The target was a bacterial DUF433 domain-containing protein: MSTVAQSHIRLDENRVAWIDDTRVKVIEIAVDKIAHGCSPEEMHFQYPHLSLAQIHAALTYYYDHQDEFDAEIARQLQDVKNLRAASQGTPLHNRLRSLGLIK

The starting binder was a nanobody: QVQLVESGGGSVQAGGSLRLSCAASGSISSIIAMGWYRQAPGKQRELVAAINGDGLSRYADFVKGRFTISRDNAKNTVYLQMNSLKPEDTAVYYCKAVVRDEELPFLTLYYWGQGTQVTVSS

The two are predicted to dock like this:
Amino acid sequence: MSTVAQSHIRLDENRVAWIDDTRVKVIEIAVDKIAHGCSPEEMHFQYPHLSLAQIHAALTYYYDHQDEFDAEIARQLQDVKNLRAASQGTPLHNRLRSLGLIK
Amino acid sequence: QVQLVESGGGSVQAGGSLRLSCAASGSISSIIAMGWYRQAPGKQRELVAAINGDGLSRYADFVKGRFTISRDNAKNTVYLQMNSLKPEDTAVYYCKAVVRDEELPFLTLYYWGQGTQVTVSS
């Protein structure tokens, strides 16, 4: 008996998971599922260039690595929250904006 | 911030046609897809059609070739041409934009229009 392996998931040099060459990351599909409750069929409409097989592969990869993904999502959300709370209206925020380093 | 303005709804006899429009404004460069949903009284909101930035489109099975989604990039407007309308197409139709967050690219935000009523009488 042999294992049938069909992977639509690729890792880049920074270990970020992507769906084939579609420019869609696995974490984007994961967040759509977690935050919006999207079904694979709804995702299929939102990403017309993706197949259902690719969407299901992304969800499978997410659940196989769920603790890692959930931790990364939480970390990035906390970083944005901290950045917005700490930098709004300060001289540093204004300086960074004038240098084009932030919006 | 993305604002969506819908138009084109109304009443029509079965077999008739309507063209819905959804004009997008604001931070439109972050829009990755737009689409149409509908909701009939007592039912859940359901997907009708979607289109991405490259013009690729997808349709719900119940559309069966009767509706066509298209976009005008110069006007940042998405259209839904609805032909051969049936009484069961009666619903409020909502435009939706899926927008990638500027600071958290894995986070998408949904923006909805106010909805436009489509009524198809037999």

The site was mostly helical. One side presented the target's Phe45, Gln46, Tyr47 and Pro48, the middle held Glu28, Asp32 and His36, and the other side ran from Gln76 to Arg84. Numbering is sequential along each chain, with no antibody scheme applied.

All structures and outcomes here were model predictions, untested by experiment. Each round made swaps in the template, the best binder so far, and was compared with it.

## Round 1: CDR1 and CDR2

The binder's Ile32 lay against target Tyr47, Ala33 grazed Gln46, and Leu56 met Pro48 and His49. Ile32Leu/Ala33Val/Leu56Ile: essentially no change in predicted binding. Val33 reached target Gln46 and Pro48, and Ile56 kept the old partners, but Leu32 lost Tyr47. Gains and losses may have cancelled, and the template stayed.

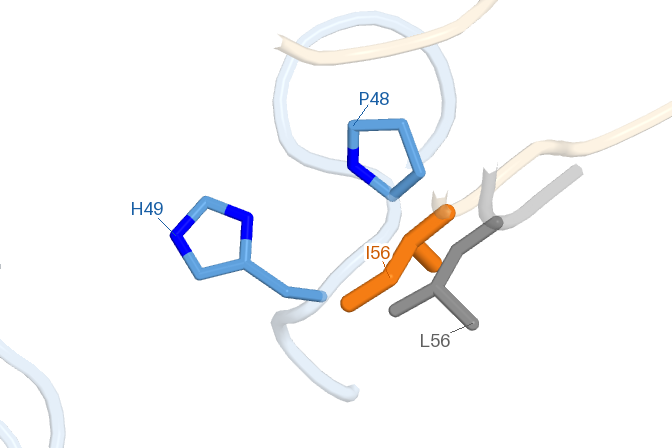
Leu56Ile beside target Pro48 and His49, with the old side chain gray, the new one orange and target residues blue. Each close-up shows one of several predicted models, with close polar atoms joined by dashes; the discussion ignores those that don't recur across predictions.

## Round 2: positions 107 and 110

Binder Leu107 brushed target Val31, while Tyr110 rested on His36 and Cys38 and hydrogen-bonded to Gln46. The Leu107Trp/Tyr110Pro change sharply decreased predicted affinity and was dropped. No reliable placement emerged. Tryptophan may have been too bulky, or proline may have distorted the loop while removing the tyrosine's contacts.

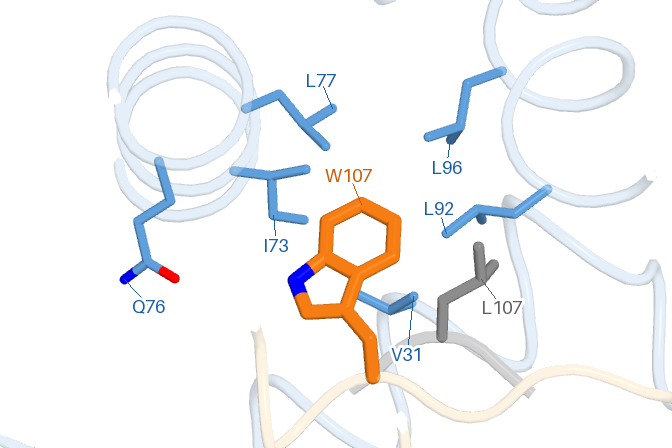
Leu107Trp with target Val31, Ile73, Gln76 and Leu77.

## Round 3: positions 100 and 103

Binder Arg100 formed a salt bridge with target Glu28, and Glu103 formed one with Arg84 while touching Val80. Given Arg100Lys/Glu103Leu, the binder was predicted to bind no differently, so the template stood. Lysine preserved the Glu28 bridge. Leu103 lay against Val80 and Arg84, perhaps replacing the lost charge pair with nonpolar contact.

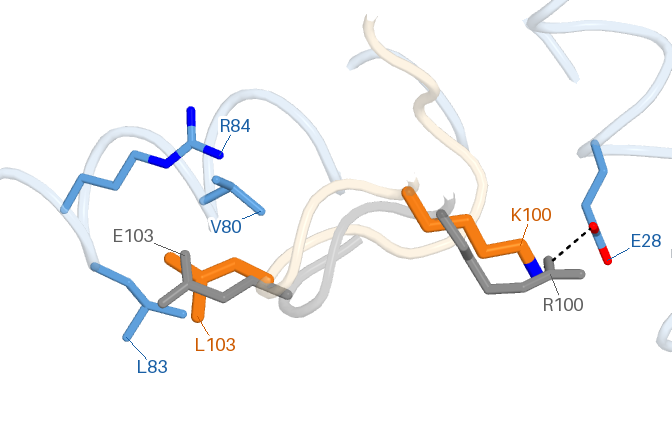
Arg100Lys and Glu103Leu near target Glu28, Val80 and Arg84.

## Round 4: positions 54 and 103

Binder Asp54 had no lasting partner, and Glu103 paired with target Arg84. Introducing Asp54Val/Glu103Leu kept predicted affinity about level, and neither swap was adopted. Val54 met target Pro48, and Leu103 again met Val80 and Arg84. The binder shifted, gaining an Asn52 hydrogen bond to the target's Phe45 backbone but losing contacts elsewhere, apparently an even trade.

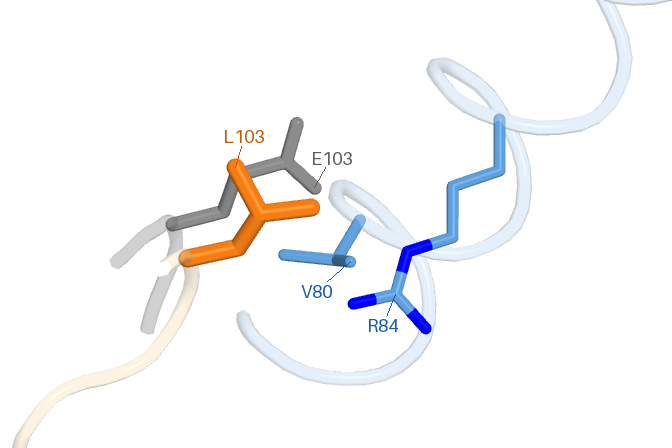
Glu103Leu beside target Val80 and Arg84.

## Round 5: positions 57, 100 and 104

Binder Ser57 skimmed target Pro48, Arg100 paired with Glu28, and Leu104 sat against Gln76, Leu77 and Val80. Ser57Leu/Arg100Lys/Leu104Arg: a better predicted binder, and the new template.

Lys100 kept the bridge and added a hydrogen bond to target Tyr47. Leu57 only grazed Phe45, as Arg104 did Val80 and Leu83. The binder also shifted, bringing its Asn52 onto the target's Phe45 backbone. The new hydrogen bonds may have helped, but no single swap could be credited.

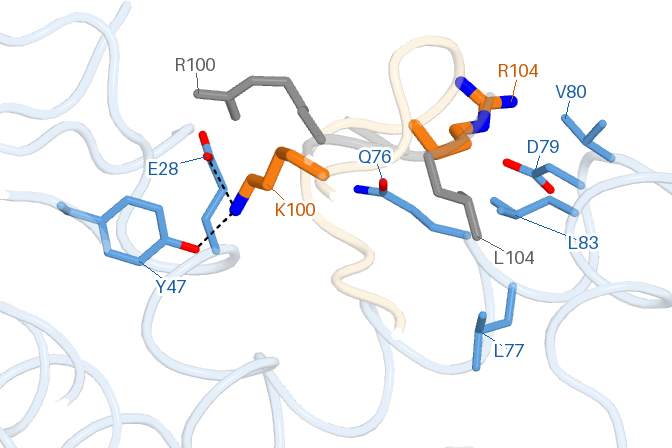
Leu104Arg and Arg100Lys with target Glu28, Tyr47, Asp79, Val80 and Leu83.

## Round 6: positions 32 and 98

Binder Ile32 leaned on target Tyr47, and Val98 lightly touched Gln46. The Ile32Leu/Val98Thr change decreased predicted affinity and was set aside. Thr98 settled against Gln46, but Leu32 lost Tyr47 and binder Asp54 left Pro48. Looser contact along this target loop may have been the cost.

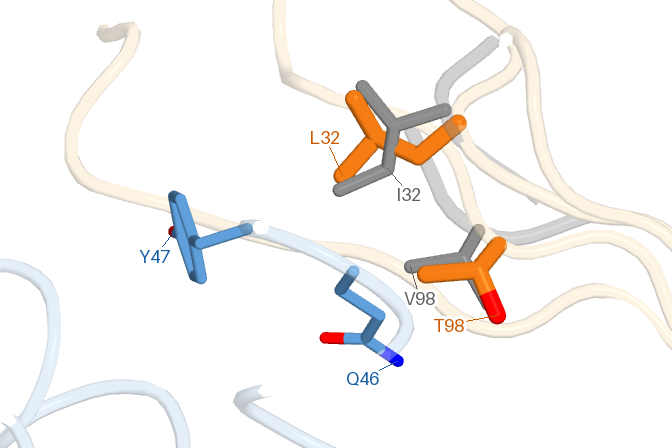
Ile32Leu and Val98Thr near target Gln46 and Tyr47.

## Round 7: positions 57 and 104

Binder Leu57 brushed target Phe45, and Arg104 brushed Val80 and Leu83. With Leu57Thr/Arg104Leu, the binder was expected to bind worse, so the template remained. Thr57 found no partner, while Leu104 regained target Gln76, Leu77 and Val80. This fuller contact did not explain the decline.

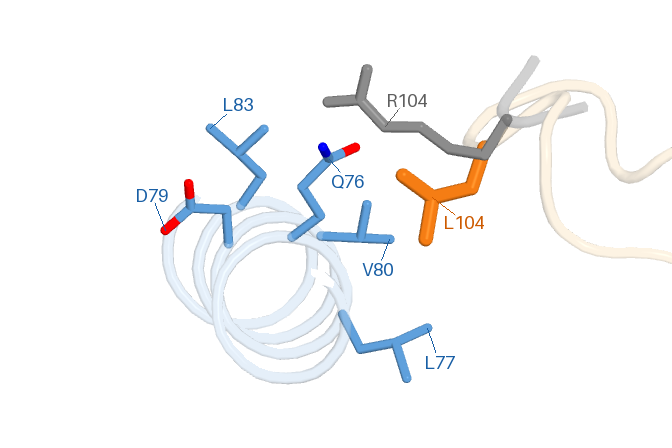
Arg104Leu with target Gln76, Leu77, Asp79 and Val80.

## Round 8: positions 28 and 104

Binder Ile28 made no stable contact, and Arg104 skimmed target Val80 and Leu83. Introducing Ile28Thr/Arg104Leu lowered predicted affinity, and the pair was discarded. Thr28 stayed off the target, and Leu104 met Val80. Two declines sharing Arg104Leu suggested that arginine mattered, possibly through attraction to nearby target Asp79, although no salt bridge appeared.

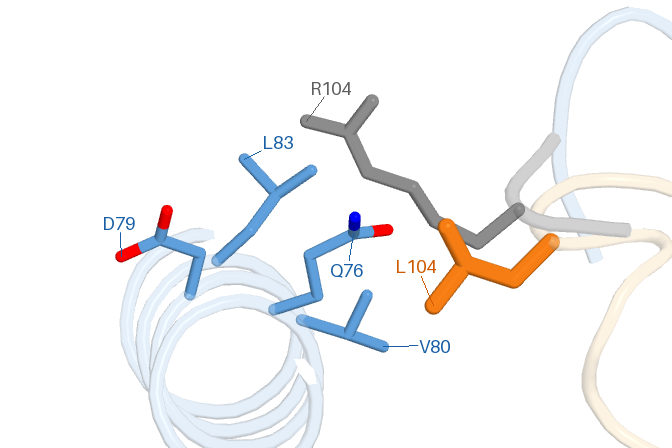
Arg104Leu near target Gln76, Asp79, Val80 and Leu83.

## Round 9: positions 32 and 103

Binder Ile32 contacted target Tyr47, while Glu103 now only grazed Val80. Ile32Leu/Glu103Leu: no real change in predicted binding, and none to the template. Leu32 held Tyr47 this time, and Leu103 had no consistent partner, so the interface probably changed little.

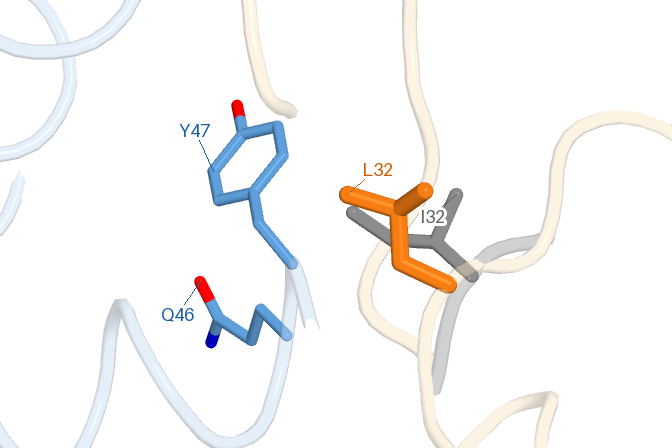
Ile32Leu beside target Gln46 and Tyr47.

## Round 10: positions 33 and 56

Binder Ala33 and Leu56 each made glancing contact with target Phe45. The Ala33Val/Leu56Ile change increased predicted affinity and entered the template. Both new side chains rested on Phe45, and Val33 also reached Gln46. Their branched shapes probably fitted the aromatic ring more closely. In round 1, before the binder shifted and with Ile32Leu alongside, the same swaps had brought no gain.

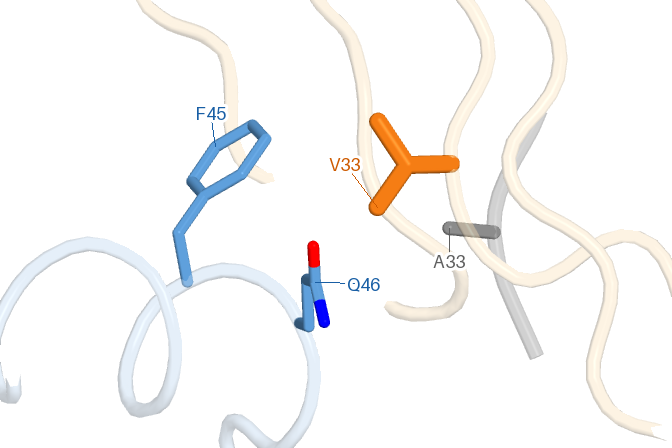
Ala33Val beside target Phe45 and Gln46.

## Round 11: positions 58 and 108

Binder Arg58 lay on target Phe45. Thr108 hydrogen-bonded to Asp32 and, through its backbone, to His36. Given Arg58Lys/Thr108Gly, the binder was predicted to bind far worse, and the template stood.

Lys58 kept Phe45 and Gly108 kept the backbone bond, but the Asp32 bond vanished, as did the bridge from binder Lys100 to target Glu28. Losing the hydroxyl and gaining glycine's flexibility may have unsettled CDR3.

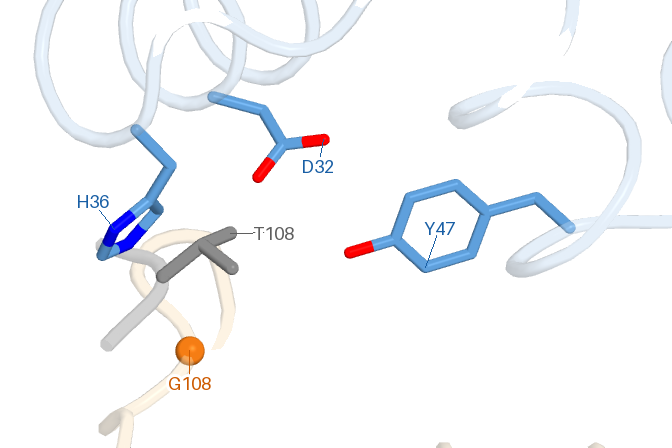
Thr108Gly with target Asp32, His36 and Tyr47.

## Round 12: positions 32 and 54

Binder Ile32 now only skimmed target Gln46 and Tyr47, and Asp54 lay against Pro48. Introducing Ile32Leu/Asp54Val raised predicted affinity, and both swaps were carried forward. Leu32 sat more firmly on Tyr47, while Val54 offered Pro48 a nonpolar neighbour in place of a charge. Neither had been part of a gain before, so the benefit probably depended on their pairing or the altered surroundings.

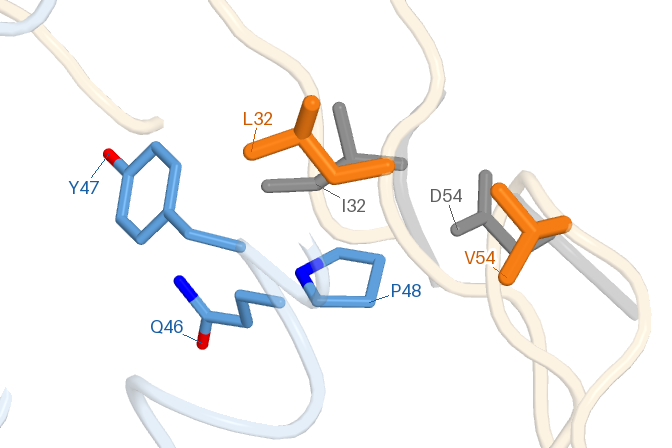
Ile32Leu and Asp54Val near target Gln46, Tyr47 and Pro48.

## Round 13: positions 99 and 103

Neither Val99 nor Glu103 of the binder had a regular target partner. Val99Ala/Glu103Leu: a better predicted binder, which became the template. Ala99 stayed clear of the target, and Leu103 only brushed Leu83 and Arg84. These contacts explained little, though an effect on loop shape was possible.

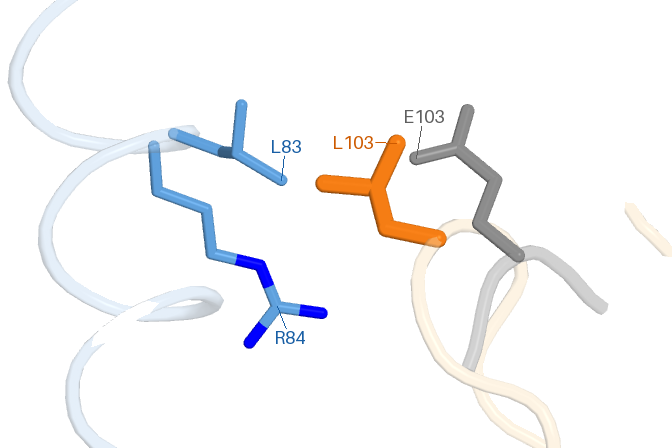
Glu103Leu beside target Leu83 and Arg84.

## Round 14: positions 57, 100 and 107

Binder Leu57 grazed target Phe45, Lys100 bonded to Glu28 and Tyr47, and Leu107 lay against Leu77 and Val80. The Leu57Arg/Lys100Leu/Leu107His change greatly decreased predicted affinity and was dropped.

Arg57 still grazed Phe45, but Leu100 could form neither of the lysine's bonds. His107 left its nonpolar partners and merely brushed target Val31 and Asp32. Either loss could have driven the decline.

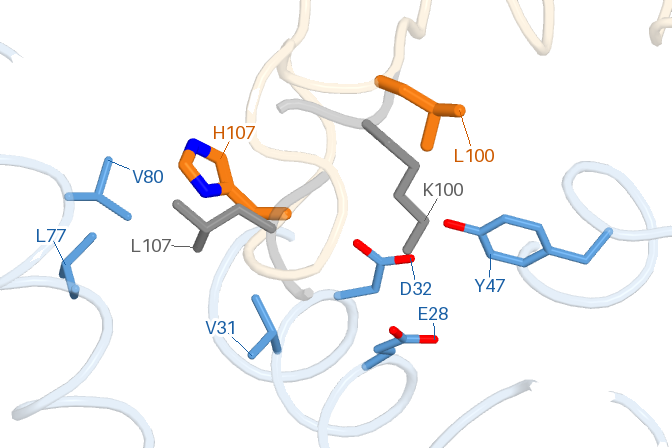
Lys100Leu and Leu107His with target Glu28, Val31, Asp32, Tyr47, Leu77 and Val80.

## Round 15: positions 104 and 110

Binder Arg104 rested on target Val80, and Tyr110 on His36. With Arg104Asp/Tyr110Arg, the binder was expected to bind worse, so the template stayed. Both contacts survived and Arg110 added a hydrogen bond to target Gln46, although binder Leu32 lost touch with that residue. Reversing the charge near target Asp79, or removing the aromatic ring, may have outweighed the new bond.

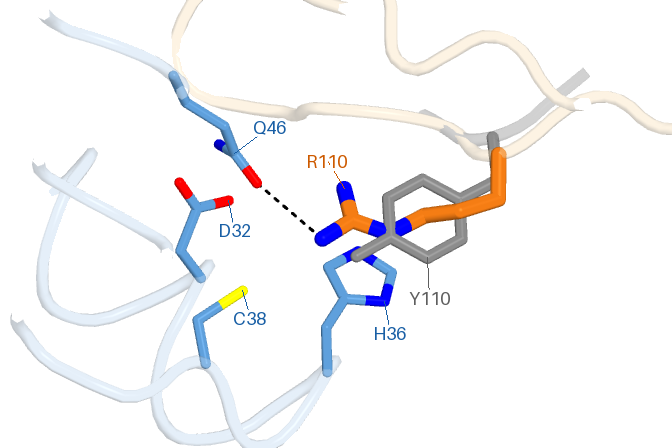
Tyr110Arg with target Asp32, His36, Cys38 and Gln46.

## Round 16: positions 53 and 98

Binder Gly53 had no stable partner, and Val98 lightly touched target Gln46. Introducing Gly53Asn/Val98Thr left predicted affinity about the same, and neither was kept. Asn53 skimmed target Pro48 and Thr98 lay against Gln46. Neither polar group formed a hydrogen bond with the target, which may explain the lack of gain.

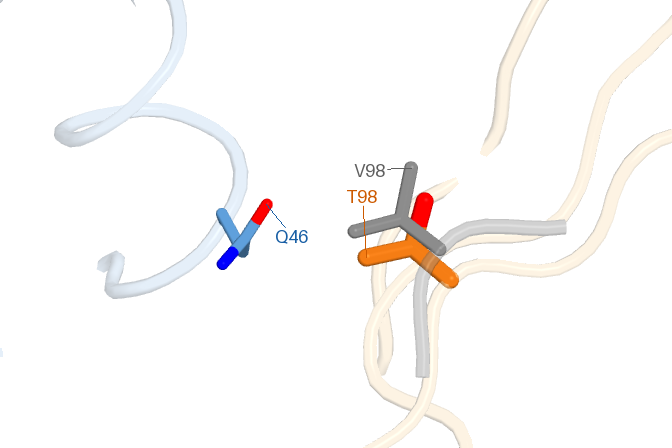
Val98Thr beside target Gln46.

## Round 17: positions 108 and 110

Binder Thr108 hydrogen-bonded to target Asp32 and His36, and Tyr110 leaned on His36. Thr108Ser/Tyr110Ser: a far worse predicted binder, leaving the template in place. Ser108 retained the hydrogen bonds and added another to His36, but Ser110 hardly reached that residue. Hydrogen bonds alone were apparently insufficient without the tyrosine's ring or the threonine's methyl group.

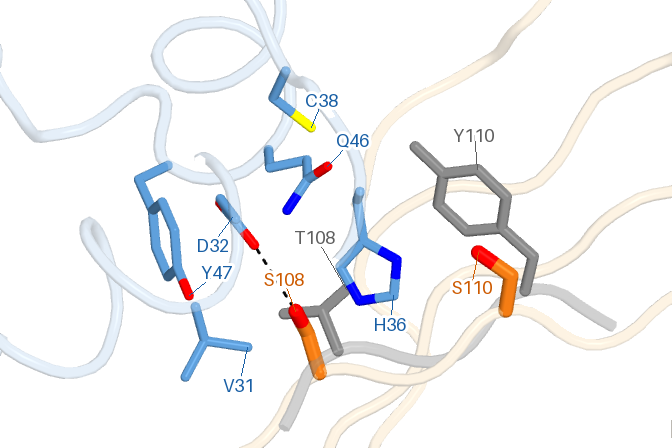
Thr108Ser and Tyr110Ser near target Asp32, His36, Cys38 and Gln46.

## Round 18: positions 56 and 57

Binder Ile56 rested on target Phe45, which Leu57 only brushed. The Ile56Tyr/Leu57Ser change did not appreciably alter predicted affinity and was not adopted. Both new residues touched Phe45 lightly, suggesting that this edge of the interface tolerated varied side chains.

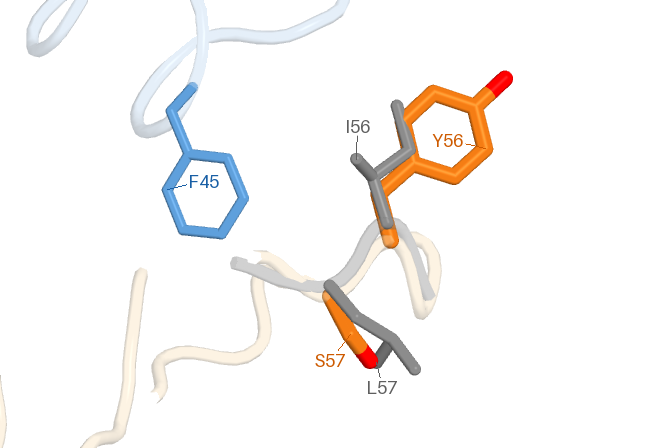
Ile56Tyr and Leu57Ser beside target Phe45.

## Round 19: positions 58, 108 and 110

Binder Arg58 met target Phe45, Thr108 bonded to Asp32 and His36, and Tyr110 lay on His36. Given Arg58Tyr/Thr108Arg/Tyr110Leu, the binder was predicted to bind far worse, and the swaps were discarded. Its placement was too uncertain to assign contacts. Arginine may have crowded the threonine's site, but the other swaps could also have contributed.

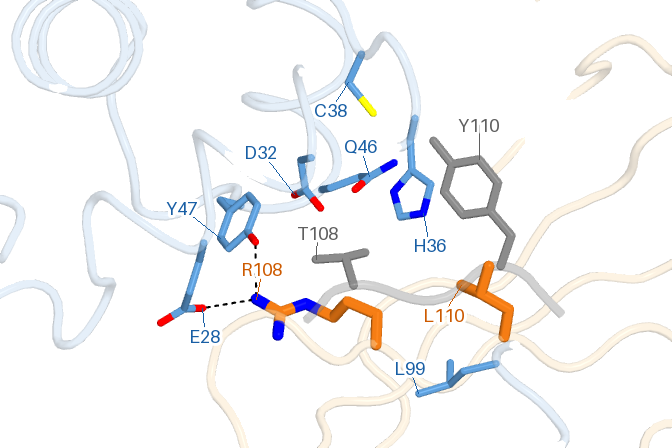
Thr108Arg and Tyr110Leu with target Glu28, Asp32, His36, Cys38 and Gln46.

## The final design

The best design was the template from round 13: QVQLVESGGGSVQAGGSLRLSCAASGSISSILVMGWYRQAPGKQRELVAAINGVGILRYADFVKGRFTISRDNAKNTVYLQMNSLKPEDTAVYYCKAVAKDELRPFLTLYYWGQGTQVTVSS

It carried Ile32Leu/Ala33Val/Asp54Val/Leu56Ile/Ser57Leu/Val99Ala/Arg100Lys/Glu103Leu/Leu104Arg. It was predicted to bind far better than the starting nanobody, with a confidently modelled interface.

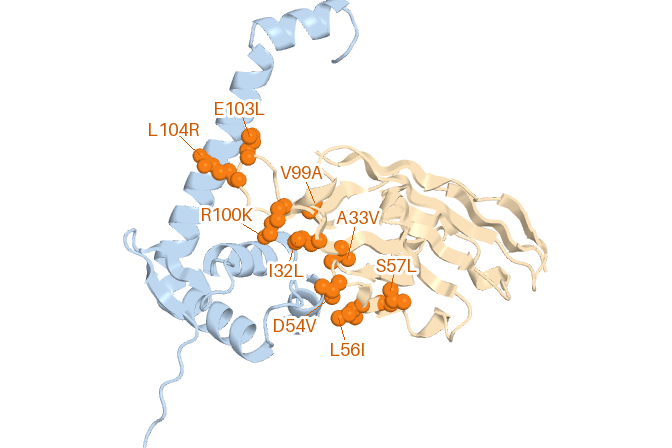
The whole final complex, with the target pale blue, the binder pale orange and side chains differing from the start as orange spheres.

## What the target wanted

Around the target's Phe45 to Pro48, the predictions favored aliphatic side chains: binder Leu32, Val33, Val54 and Ile56, though position 56 also tolerated tyrosine. Binder Asn52 bonded to the target backbone there, and Arg58 lay on Phe45.

In CDR3, they favored a positive residue at 100 for target Glu28, with lysine also reaching Tyr47. Binder Thr108 and Tyr110 held the target's Asp32 and His36. Binder Phe106 and Leu107 covered the nonpolar patch of Ile27, Val31, Leu77 and Val80, while Asp101 paired with target Arg84. Arginine appeared preferable to leucine or aspartate at 104, despite its modest contacts.

The predictions argued against removing the charge at 100, placing bulky or polar rings at 107, and replacing Arg58, Thr108 or Tyr110. Every design with such a swap fared worse, although each carried other swaps that may have shared the blame.